# Fitting a nanobody to the RQC P-site tRNA stabilizing factor

A lone tryptophan near the end of the chain marks the site on this target, the bacterial RQC P-site tRNA stabilizing factor. Its broad ring belongs to a surface that mixes nonpolar and charged side chains. All structures and outcomes here are computed rather than measured, so read every effect on binding as a prediction.

Target sequence: MRLDLFLKISRLIKRRTLAKEYCEKGLVKVNGEVGKPGKKVREGDIIELETPEGYRKVEILKIPSGNVSKKEASSLYRILEERRWLE

Starting nanobody: QVQLQESGGGLVQAGGSLRLSCTTSGFDFSTYAMSWFRQAPGEEREFVGAILVILDTTYYADSVKGRFTISRDNAKNTFYLQMNSLKTEDTAVYYCAAGRYPSRRTEYVDYWGQGTQVTVSS

Folding the sequences together gives this model.
């Protein structure tokens, strides 16, 4: 699955166009390397994400076949590290 | 070498406005959080606000929200603090600061300017 699509489906980033922008700005890493929007991601991959709210590091647990419910979206990954800016 | 130089401080009456500038050199500010801190006599340095440059996102202390605005001019490597509706409690030395991420904690600041005095009279 494309990185930008996974970010949107998992609701780590709310829109696909925003996910693409974050990837292009170098704000998303896959396994320690900056991930382009089209990079294919797999179960077990580590995603690091910088947003206006803070930093998240997650492990992909499941690659879905399509869109999922909000409840299922949070089950697609496990949070390994989370920090809010200004704390 | 990294340099941060503040300017624009001075005397102003309460209710007035002042704009501070911070000219930067020696680093790629696009990967930094640029911040303003202030220090009143006998107090610790306190966070005023920051911009996380890569995300173009600003953060403000509650005491200055709605009155202060951070902006930038990338072509001049300069950051600004526009201060409106100034109060006597805003009297302090104002410092420009640079770090990897926005933080209220001074120990996470990598570089400091020398400071500029702002005095607000009643």
């Amino acid at each position: 699955m494309r990185l930008d699509l996974f970010l949107k489906i998992s609701r780590l980033i709310k829109r696909r166009t925003l996910a693409k922008e974050y990837c292009e700005k170098g704000l998303v890493k896959v396994n320690g390397e900056v991930g382009k929007p089209g990079k294919k991601v797999r179960e077990g991959d580590i995603i690091e994400l910088e947003t206006p709210e803070g930093y998240r590091k997650v492990e992909i647990l499941k690659i879905p076949s399509g869109n999922v419910s909000k409840k299922e979206a949070s089950s697609l990954y496990r949070i390994l590290e989370e920090r809010r800016w200004l704390e | 070498q990294v340099q941060l130089q503040e300017s624009g401080g001075g005397l102003v009456q309460a209710g007035g406005s002042l704009r501070l500038s911070c000219t930067t050199s020696g680093f790629d500010f696009s990967t930094y959080a640029m911040s303003w801190f202030r220090q009143a006599p006998g107090e610790e340095r306190e966070f005023v606000g920051a911009i996380l440059v890569i995300l173009d996102t600003t953060y403000y202390a509650d005491s200055v929200k709605g009155r202060f605005t951070i902006s930038r001019d990338n072509a001049k490597n300069t950051f600004y603090l526009q201060m409106n509706s100034l109060k006597t409690e805003d009297t302090a030395v104002y410092y420009c600061a640079a770090g990897r991420y926005p933080s209220r904690r001074t120990e996470y600041v990598d570089y400091w300017g020398q400071g500029t005095q702002v005095t607000v009279s009643s």

Numbering runs sequentially along each chain and follows no antibody scheme. In the starting model, the binder's CDR2 loop lies against target Y22, L27, T51 and P52, while CDR3 meets target E50, the tryptophan W85 and its neighbor L86. Each mutant is built on and compared with the working design, meaning the best so far, which is initially the starting nanobody.

## 1. Positions 59, 101, 104 and 105

Does Y59→T + Y101→L + R104→Q + R105→Y leave the binder's affinity intact? No, predicted affinity drops.

In the working design, binder Y59 hydrogen-bonds to the backbone of target P52 and, like binder R104, rests against target L86. Binder Y101 hydrogen-bonds to target E50 and lies against W85, while binder R105 has no steady partner. The mutant cannot be placed reliably. Disturbing several contacts at once may explain the loss, but no single replacement can be blamed.

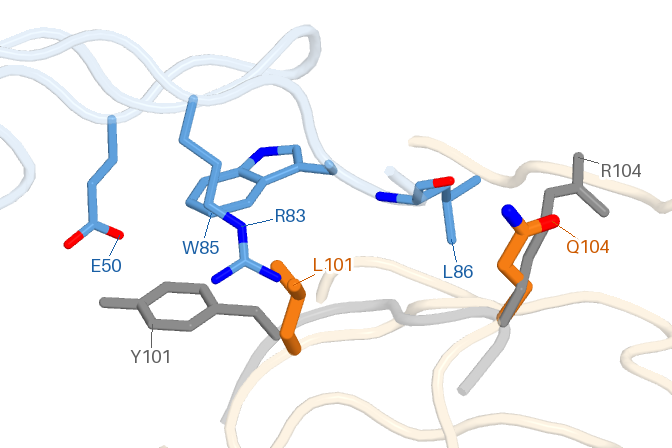
Y101→L + R104→Q overlaid on the earlier pose, with old side chains in gray, new ones in orange, and target E50, R83, W85 and L86 in blue. These views use one predicted model apiece and draw its polar contacts as dashes; only those that persist from model to model count as bonds in the text.

## 2. Positions 59 and 103

If the binder carried Y59→V + S103→D, would its binding get stronger? No, it is predicted to weaken instead.

Valine lacks the reach and hydroxyl of binder Y59, which spans target P52 and L86. Binder S103 only grazes target L86, and aspartate would bring a charge beside that nonpolar residue. Either change could be costly, and no dependable model of the complex emerges to distinguish them.

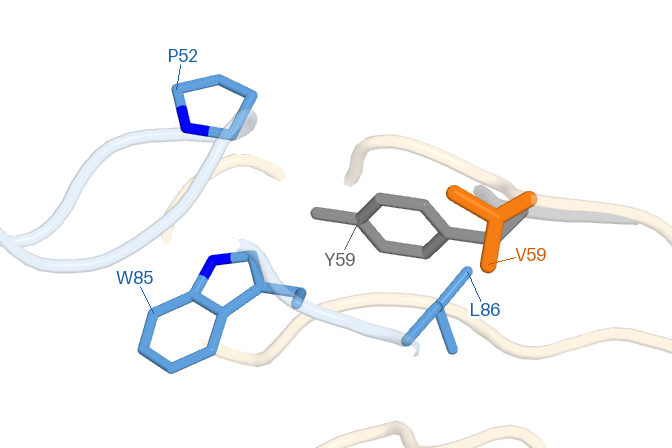
Y59→V overlaid on the earlier pose, beside target P52, W85 and L86.

## 3. Positions 54, 55, 101 and 108

Does I54→D + L55→V + Y101→F + Y108→D improve complementarity with the target? No, predicted binding worsens.

Binder I54 touches target L27, and binder L55 sits among target Y22, L27, T51 and P52. Charging one and shortening the other plausibly spoils this mostly nonpolar fit. In CDR3, phenylalanine gives up the hydrogen bond to target E50, and aspartate replaces a tyrosine that merely brushes target R83. The new contacts are uncertain and the effects inseparable.

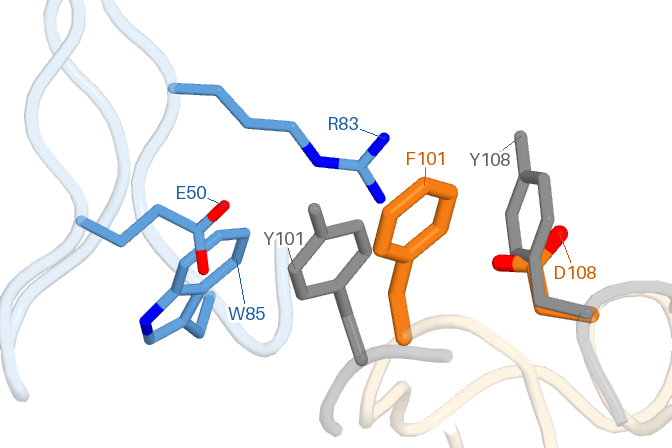
Y101→F + Y108→D overlaid on the earlier pose, with target E50, R83 and W85.

## 4. Position 52

Does L52→V leave the binder's affinity intact? No, computed affinity falls.

Binder L52, in CDR2, makes only glancing contact with target W85, and the mutant has no clear placement. The shorter valine might withdraw from the ring or alter the loop, but so faint a contact does not really explain the result.

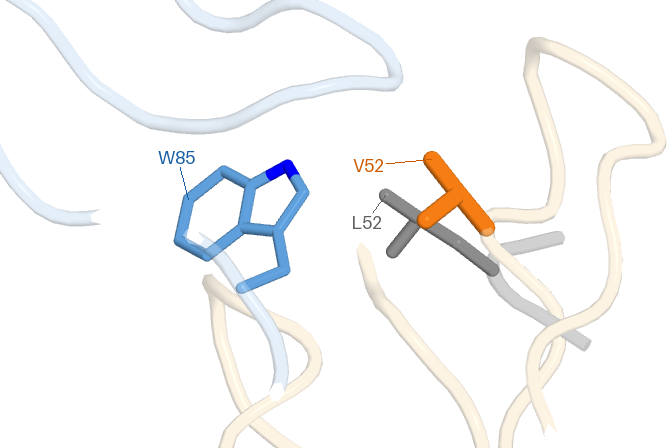
Binder L52→V next to target W85.

## 5. Positions 101 and 102

With Y101→F + P102→V, would the binder hold its target more tightly? No, binding is expected to weaken.

Binder P102 nestles against target W85 and L86 and shares a backbone hydrogen bond with L86. Proline restricts the backbone, so valine may loosen this stretch of CDR3. Binder residue 101 also loses the hydroxyl that bonds to target E50. No trustworthy pose results, and neither replacement is tested alone.

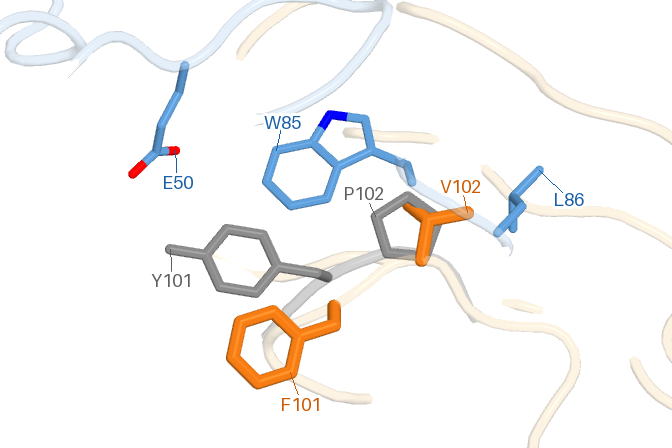
Y101→F + P102→V overlaid on the earlier pose, with target E50, W85 and L86.

## 6. Positions 55 and 101

Does L55→T + Y101→K improve the fit at the interface? No, modeled binding worsens.

Threonine offers less nonpolar surface than binder L55 to target Y22, L27, T51 and P52. Lysine could in principle pair with target E50, but it lacks the ring that binder Y101 lays against target W85. Lost packing is a reasonable inference, although the mutant's own contacts are unresolved.

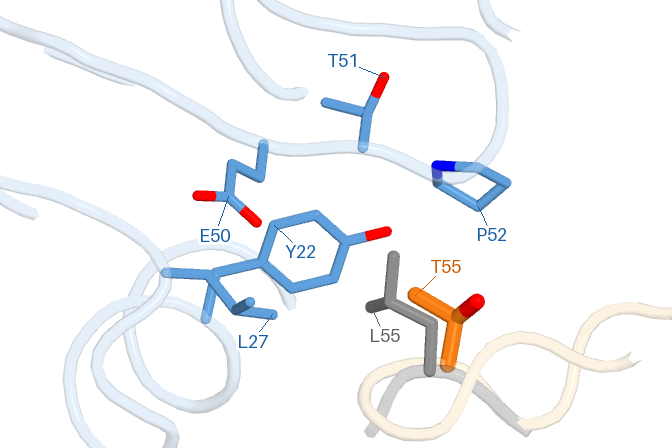
L55→T overlaid on the earlier pose, among target Y22, L27, E50, T51 and P52.

## 7. Positions 54 and 104

Does I54→R + R104→I leave the binder's affinity intact? Yes, predicted affinity is about the same.

Binder R54 keeps isoleucine's contact with target L27, adding a hydrogen bond to the backbone of target G26 and a salt bridge with E50. Binder I104 still meets target L86 and now E87, and binder Y108 settles against target R83. However, binder T57 leaves target P52, and binder P102 stops packing against target L86. Gains and losses may cancel, and the mutant is not carried forward.

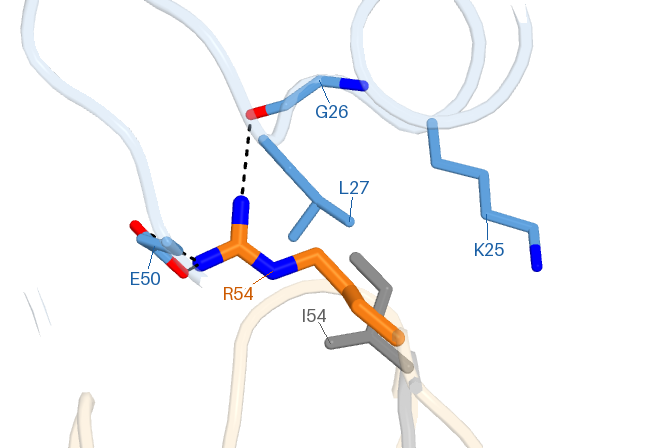
I54→R with target K25, G26, L27 and E50.

## 8. Positions 57, 101, 103 and 108

If the binder carried T57→H + Y101→P + S103→M + Y108→F, would binding get stronger? No, the prediction is weaker binding.

Proline removes the side chain with which binder Y101 engages target E50 and W85, and it may bend CDR3. Histidine adds bulk where binder T57 meets target P52. Binder S103 and Y108 only skim target L86 and R83, respectively. Position 101 is a likely suspect, but the combined changes and an uncertain pose leave the cause open.

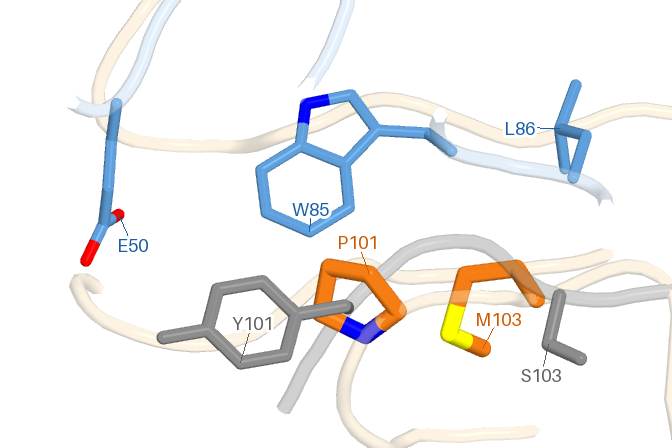
Y101→P + S103→M overlaid on the earlier pose, with target E50, W85 and L86.

## 9. Positions 57 and 101

Does T57→S + Y101→K make the binder more complementary to the target? No, computed binding worsens.

Serine trims a methyl group from binder T57, which touches target P52, and lysine again removes the ring beside target W85. No reliable arrangement is found. Any attraction between the lysine and target E50 appears too small to offset these changes.

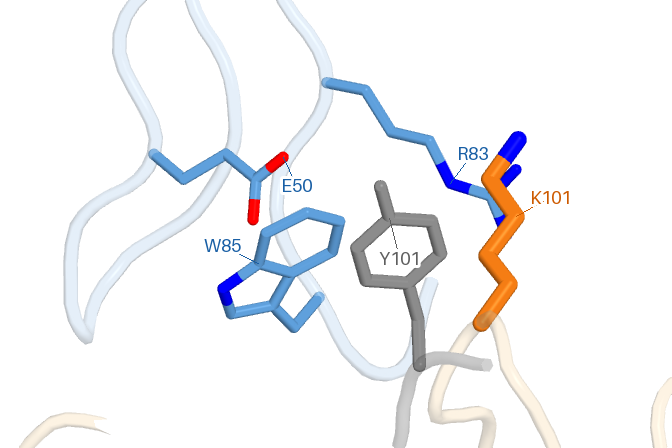
Y101→K overlaid on the earlier pose, with target E50, R83 and W85.

## 10. Position 104

Does R104→W preserve the binder's affinity? Yes, predicted affinity is roughly unchanged.

Binder R104 lies against target L86, whereas W104 meets target K25 and L27 because the nanobody docks differently. The tie therefore says little about how tryptophan suits the original spot. The starting nanobody remains the working design.

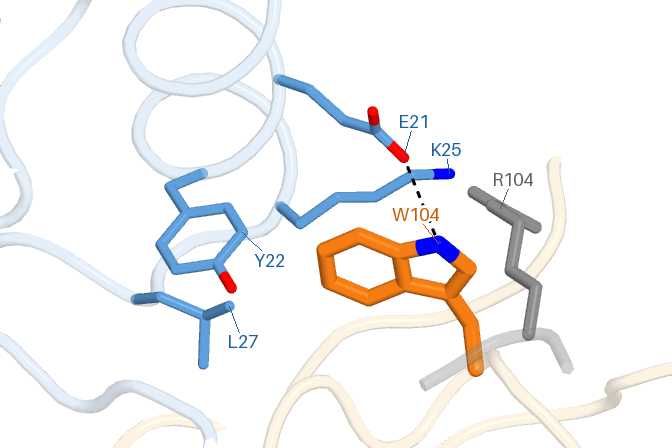
R104→W with the old binder overlaid on the new pose, near target E21, Y22, K25 and L27.

## 11. Position 103

Would S103→W strengthen the binder's hold on the target? No, it is predicted to weaken it.

The small binder S103 scarcely reaches target L86. Tryptophan might seem to offer more contact, yet the mutant finds no convincing pose. The large ring may crowd the interface or distort CDR3 between P102 and R104, which both touch target L86.

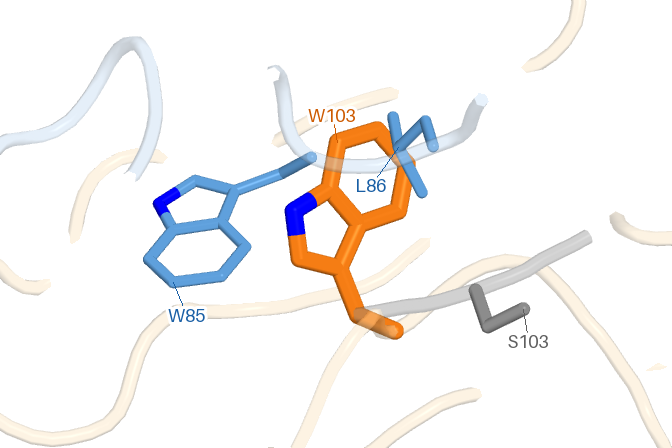
S103→W overlaid on the earlier pose, beside target W85 and L86.

## 12. Position 59

Does Y59→Q improve complementarity at the interface? No, predicted binding worsens.

Binder Y59 combines a hydrogen bond to the backbone of target P52 with packing against L86. Glutamine can also donate a hydrogen bond, but it is shorter, more flexible and not aromatic. Its contacts cannot be assigned, but this lone replacement suggests that a polar group is not enough here.

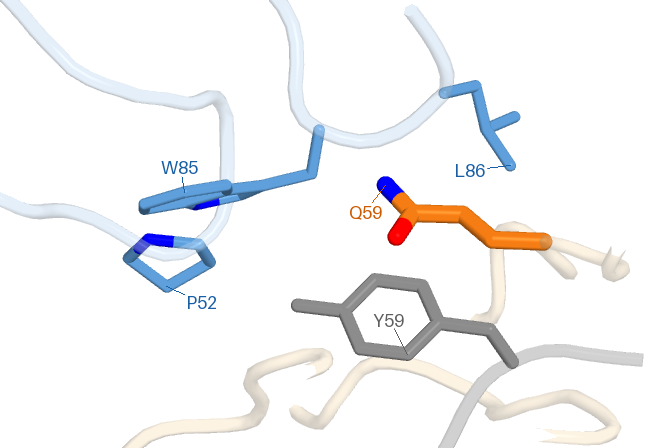
Y59→Q with target P52, W85 and L86.

## 13. Position 101

Does Y101→W leave the binder's affinity where it was? No, predicted affinity actually increases.

Binder W101 loses tyrosine's hydrogen bond to target E50 but still lies against E50 and W85. Binder Y59 also gains packing against target P52. Aromatic surface at position 101 therefore seems to matter more than the hydroxyl. This mutant becomes the working design.

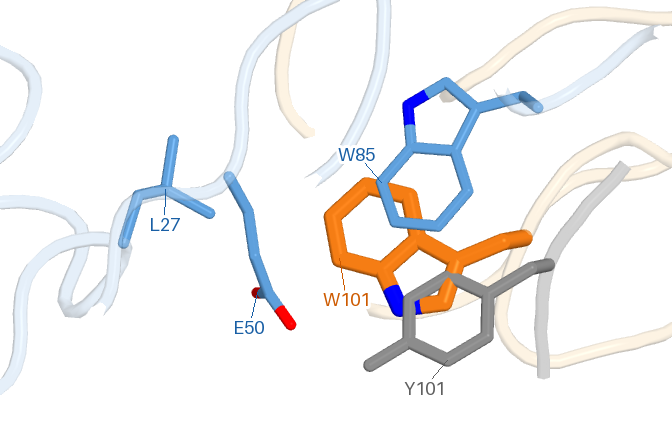
Y101→W with target L27, E50 and W85.

## 14. Positions 31, 55, 101 and 108

If the binder carried T31→R + L55→F + W101→Y + Y108→E, would its binding get stronger? Yes, it is predicted to strengthen.

Binder T31, in CDR1, and Y108 have no steady partners in the working design. Now R31 hydrogen-bonds to the backbone of target K25, and binder E108 forms a salt bridge with target R83. Binder F55 keeps leucine's contacts and extends to target E50, to which the restored binder Y101 again hydrogen-bonds.

Elsewhere, binder L52 closes in on target W85, while binder I54 loses a backbone hydrogen bond to target K25 and binder Y59 loses its packing against target P52. The new polar links and larger ring at 55 plausibly outweigh the losses, though none can be credited alone. All four replacements enter the working design.

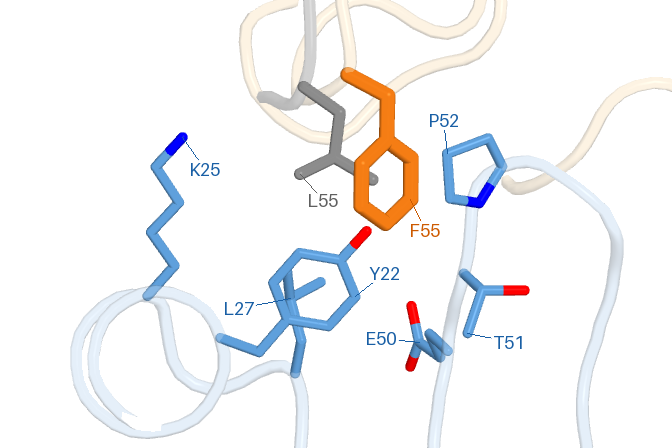
L55→F among target Y22, K25, L27, E50, T51 and P52.

## 15. Positions 31 and 54

Does R31→G + I54→G improve the match between the two surfaces? No, predicted binding becomes far worse.

Binder R31 bonds to the backbone of target K25, and binder I54 leans on target K25 and L27. Glycine strips away both side chains and makes both loops more flexible. Either effect could contribute to the steep decline, and the mutant has no well-defined pose.

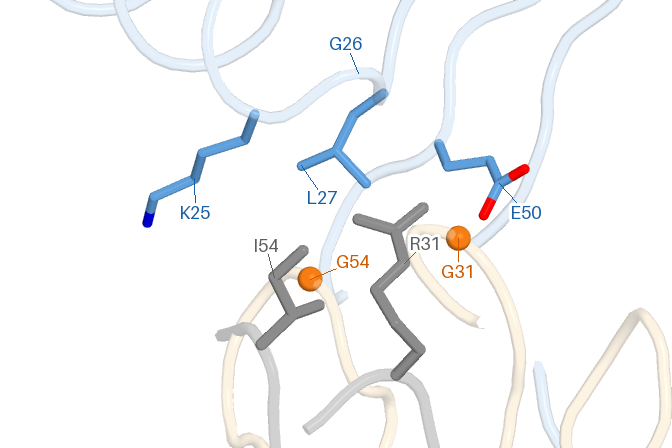
R31→G + I54→G with target K25, G26, L27 and E50.

## 16. Positions 34 and 101

Does M34→L + Y101→F leave the binder's affinity where it was? No, computed affinity actually rises.

Binder F101 gives up tyrosine's contacts with target E50 and lies against target R83 and W85. Meanwhile, binder R31 gains a salt bridge with E50, which may make the hydroxyl dispensable. Binder residue 34, in CDR1, has no steady target contact before or after, so any contribution is probably indirect.

Phenylalanine also appears in mutants 3 and 5, which suggests that their losses depend on the accompanying replacements or the different background. Neither change is isolated here, and both join the working design.

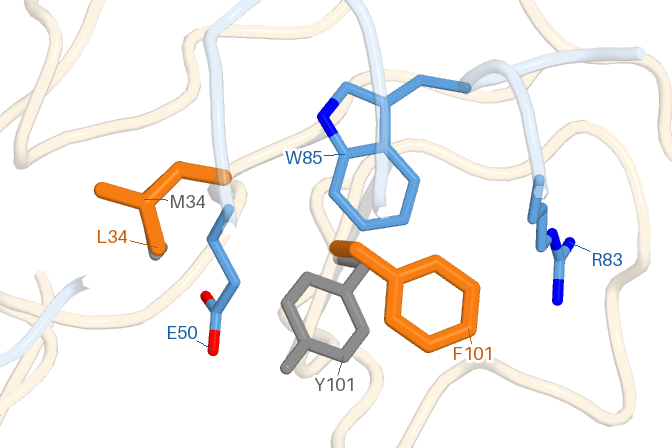
M34→L + Y101→F with target E50, R83 and W85.

## 17. Positions 102 and 104

If the binder carried P102→F + R104→Y, would binding get stronger? No, it is predicted to weaken sharply.

Binder P102 fits against target W85 and L86, while binder R104 both touches L86 and hydrogen-bonds to its backbone. Two bulky rings may crowd this region, and losing proline may unsettle the loop, as in mutant 5. The new complex cannot be modeled with confidence, and the working design stands.

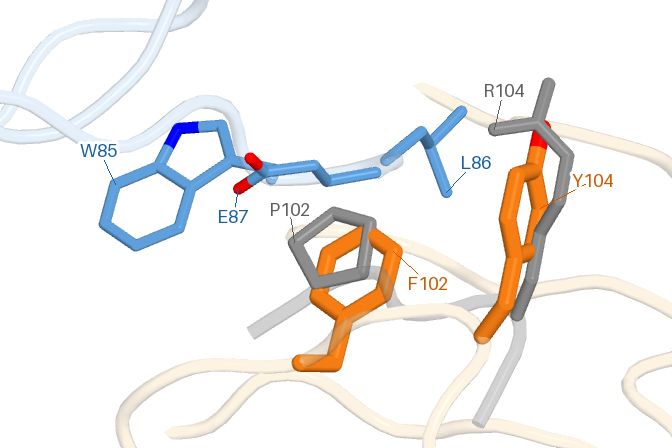
P102→F + R104→Y beside target W85, L86 and E87.

## What this target wants from a binder

The best design overall is mutant 16, which differs from the start by T31→R + M34→L + L55→F + Y101→F + Y108→E. Its predicted binding is far better than the start's, and its interface is modeled with moderate confidence.

Final nanobody: QVQLQESGGGLVQAGGSLRLSCTTSGFDFSRYALSWFRQAPGEEREFVGAILVIFDTTYYADSVKGRFTISRDNAKNTFYLQMNSLKTEDTAVYYCAAGRFPSRRTEEVDYWGQGTQVTVSS

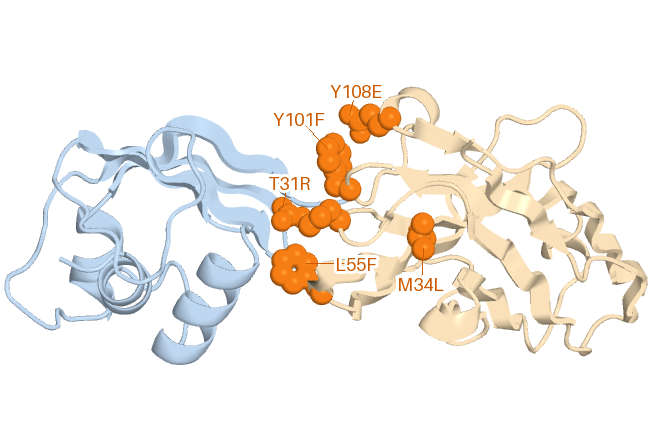
The whole final complex, with the target in pale blue, the binder in pale orange and side chains that differ from the start as orange spheres.

The predictions favor a binder that wraps the target's W85 and L86. This calls for an aromatic ring at binder position 101, where tyrosine, tryptophan and phenylalanine each appear in an improved design, and for proline at 102. Binder F47, L52 and R104 complete the cover, although position 104 shows some tolerance for change. Tyrosine is preferred at binder position 59, where it links this patch to the backbone of target P52.

Across target Y22, L27, T51 and P52, the models favor substantial nonpolar side chains such as binder I54 and F55. Arginine at 54, which keeps the contact with target L27, is tolerated in one combination. The best design also matches the target's charges, with binder R31 and R100 facing target E50 and binder E108 facing target R83.

The predictions argue against shortening binder L52, replacing Y59 or putting a large ring at 103. On the less direct evidence of combined replacements, they also disfavor a nonaromatic residue at 101, the loss of P102, smaller side chains at 54 and 55, and glycine at 31.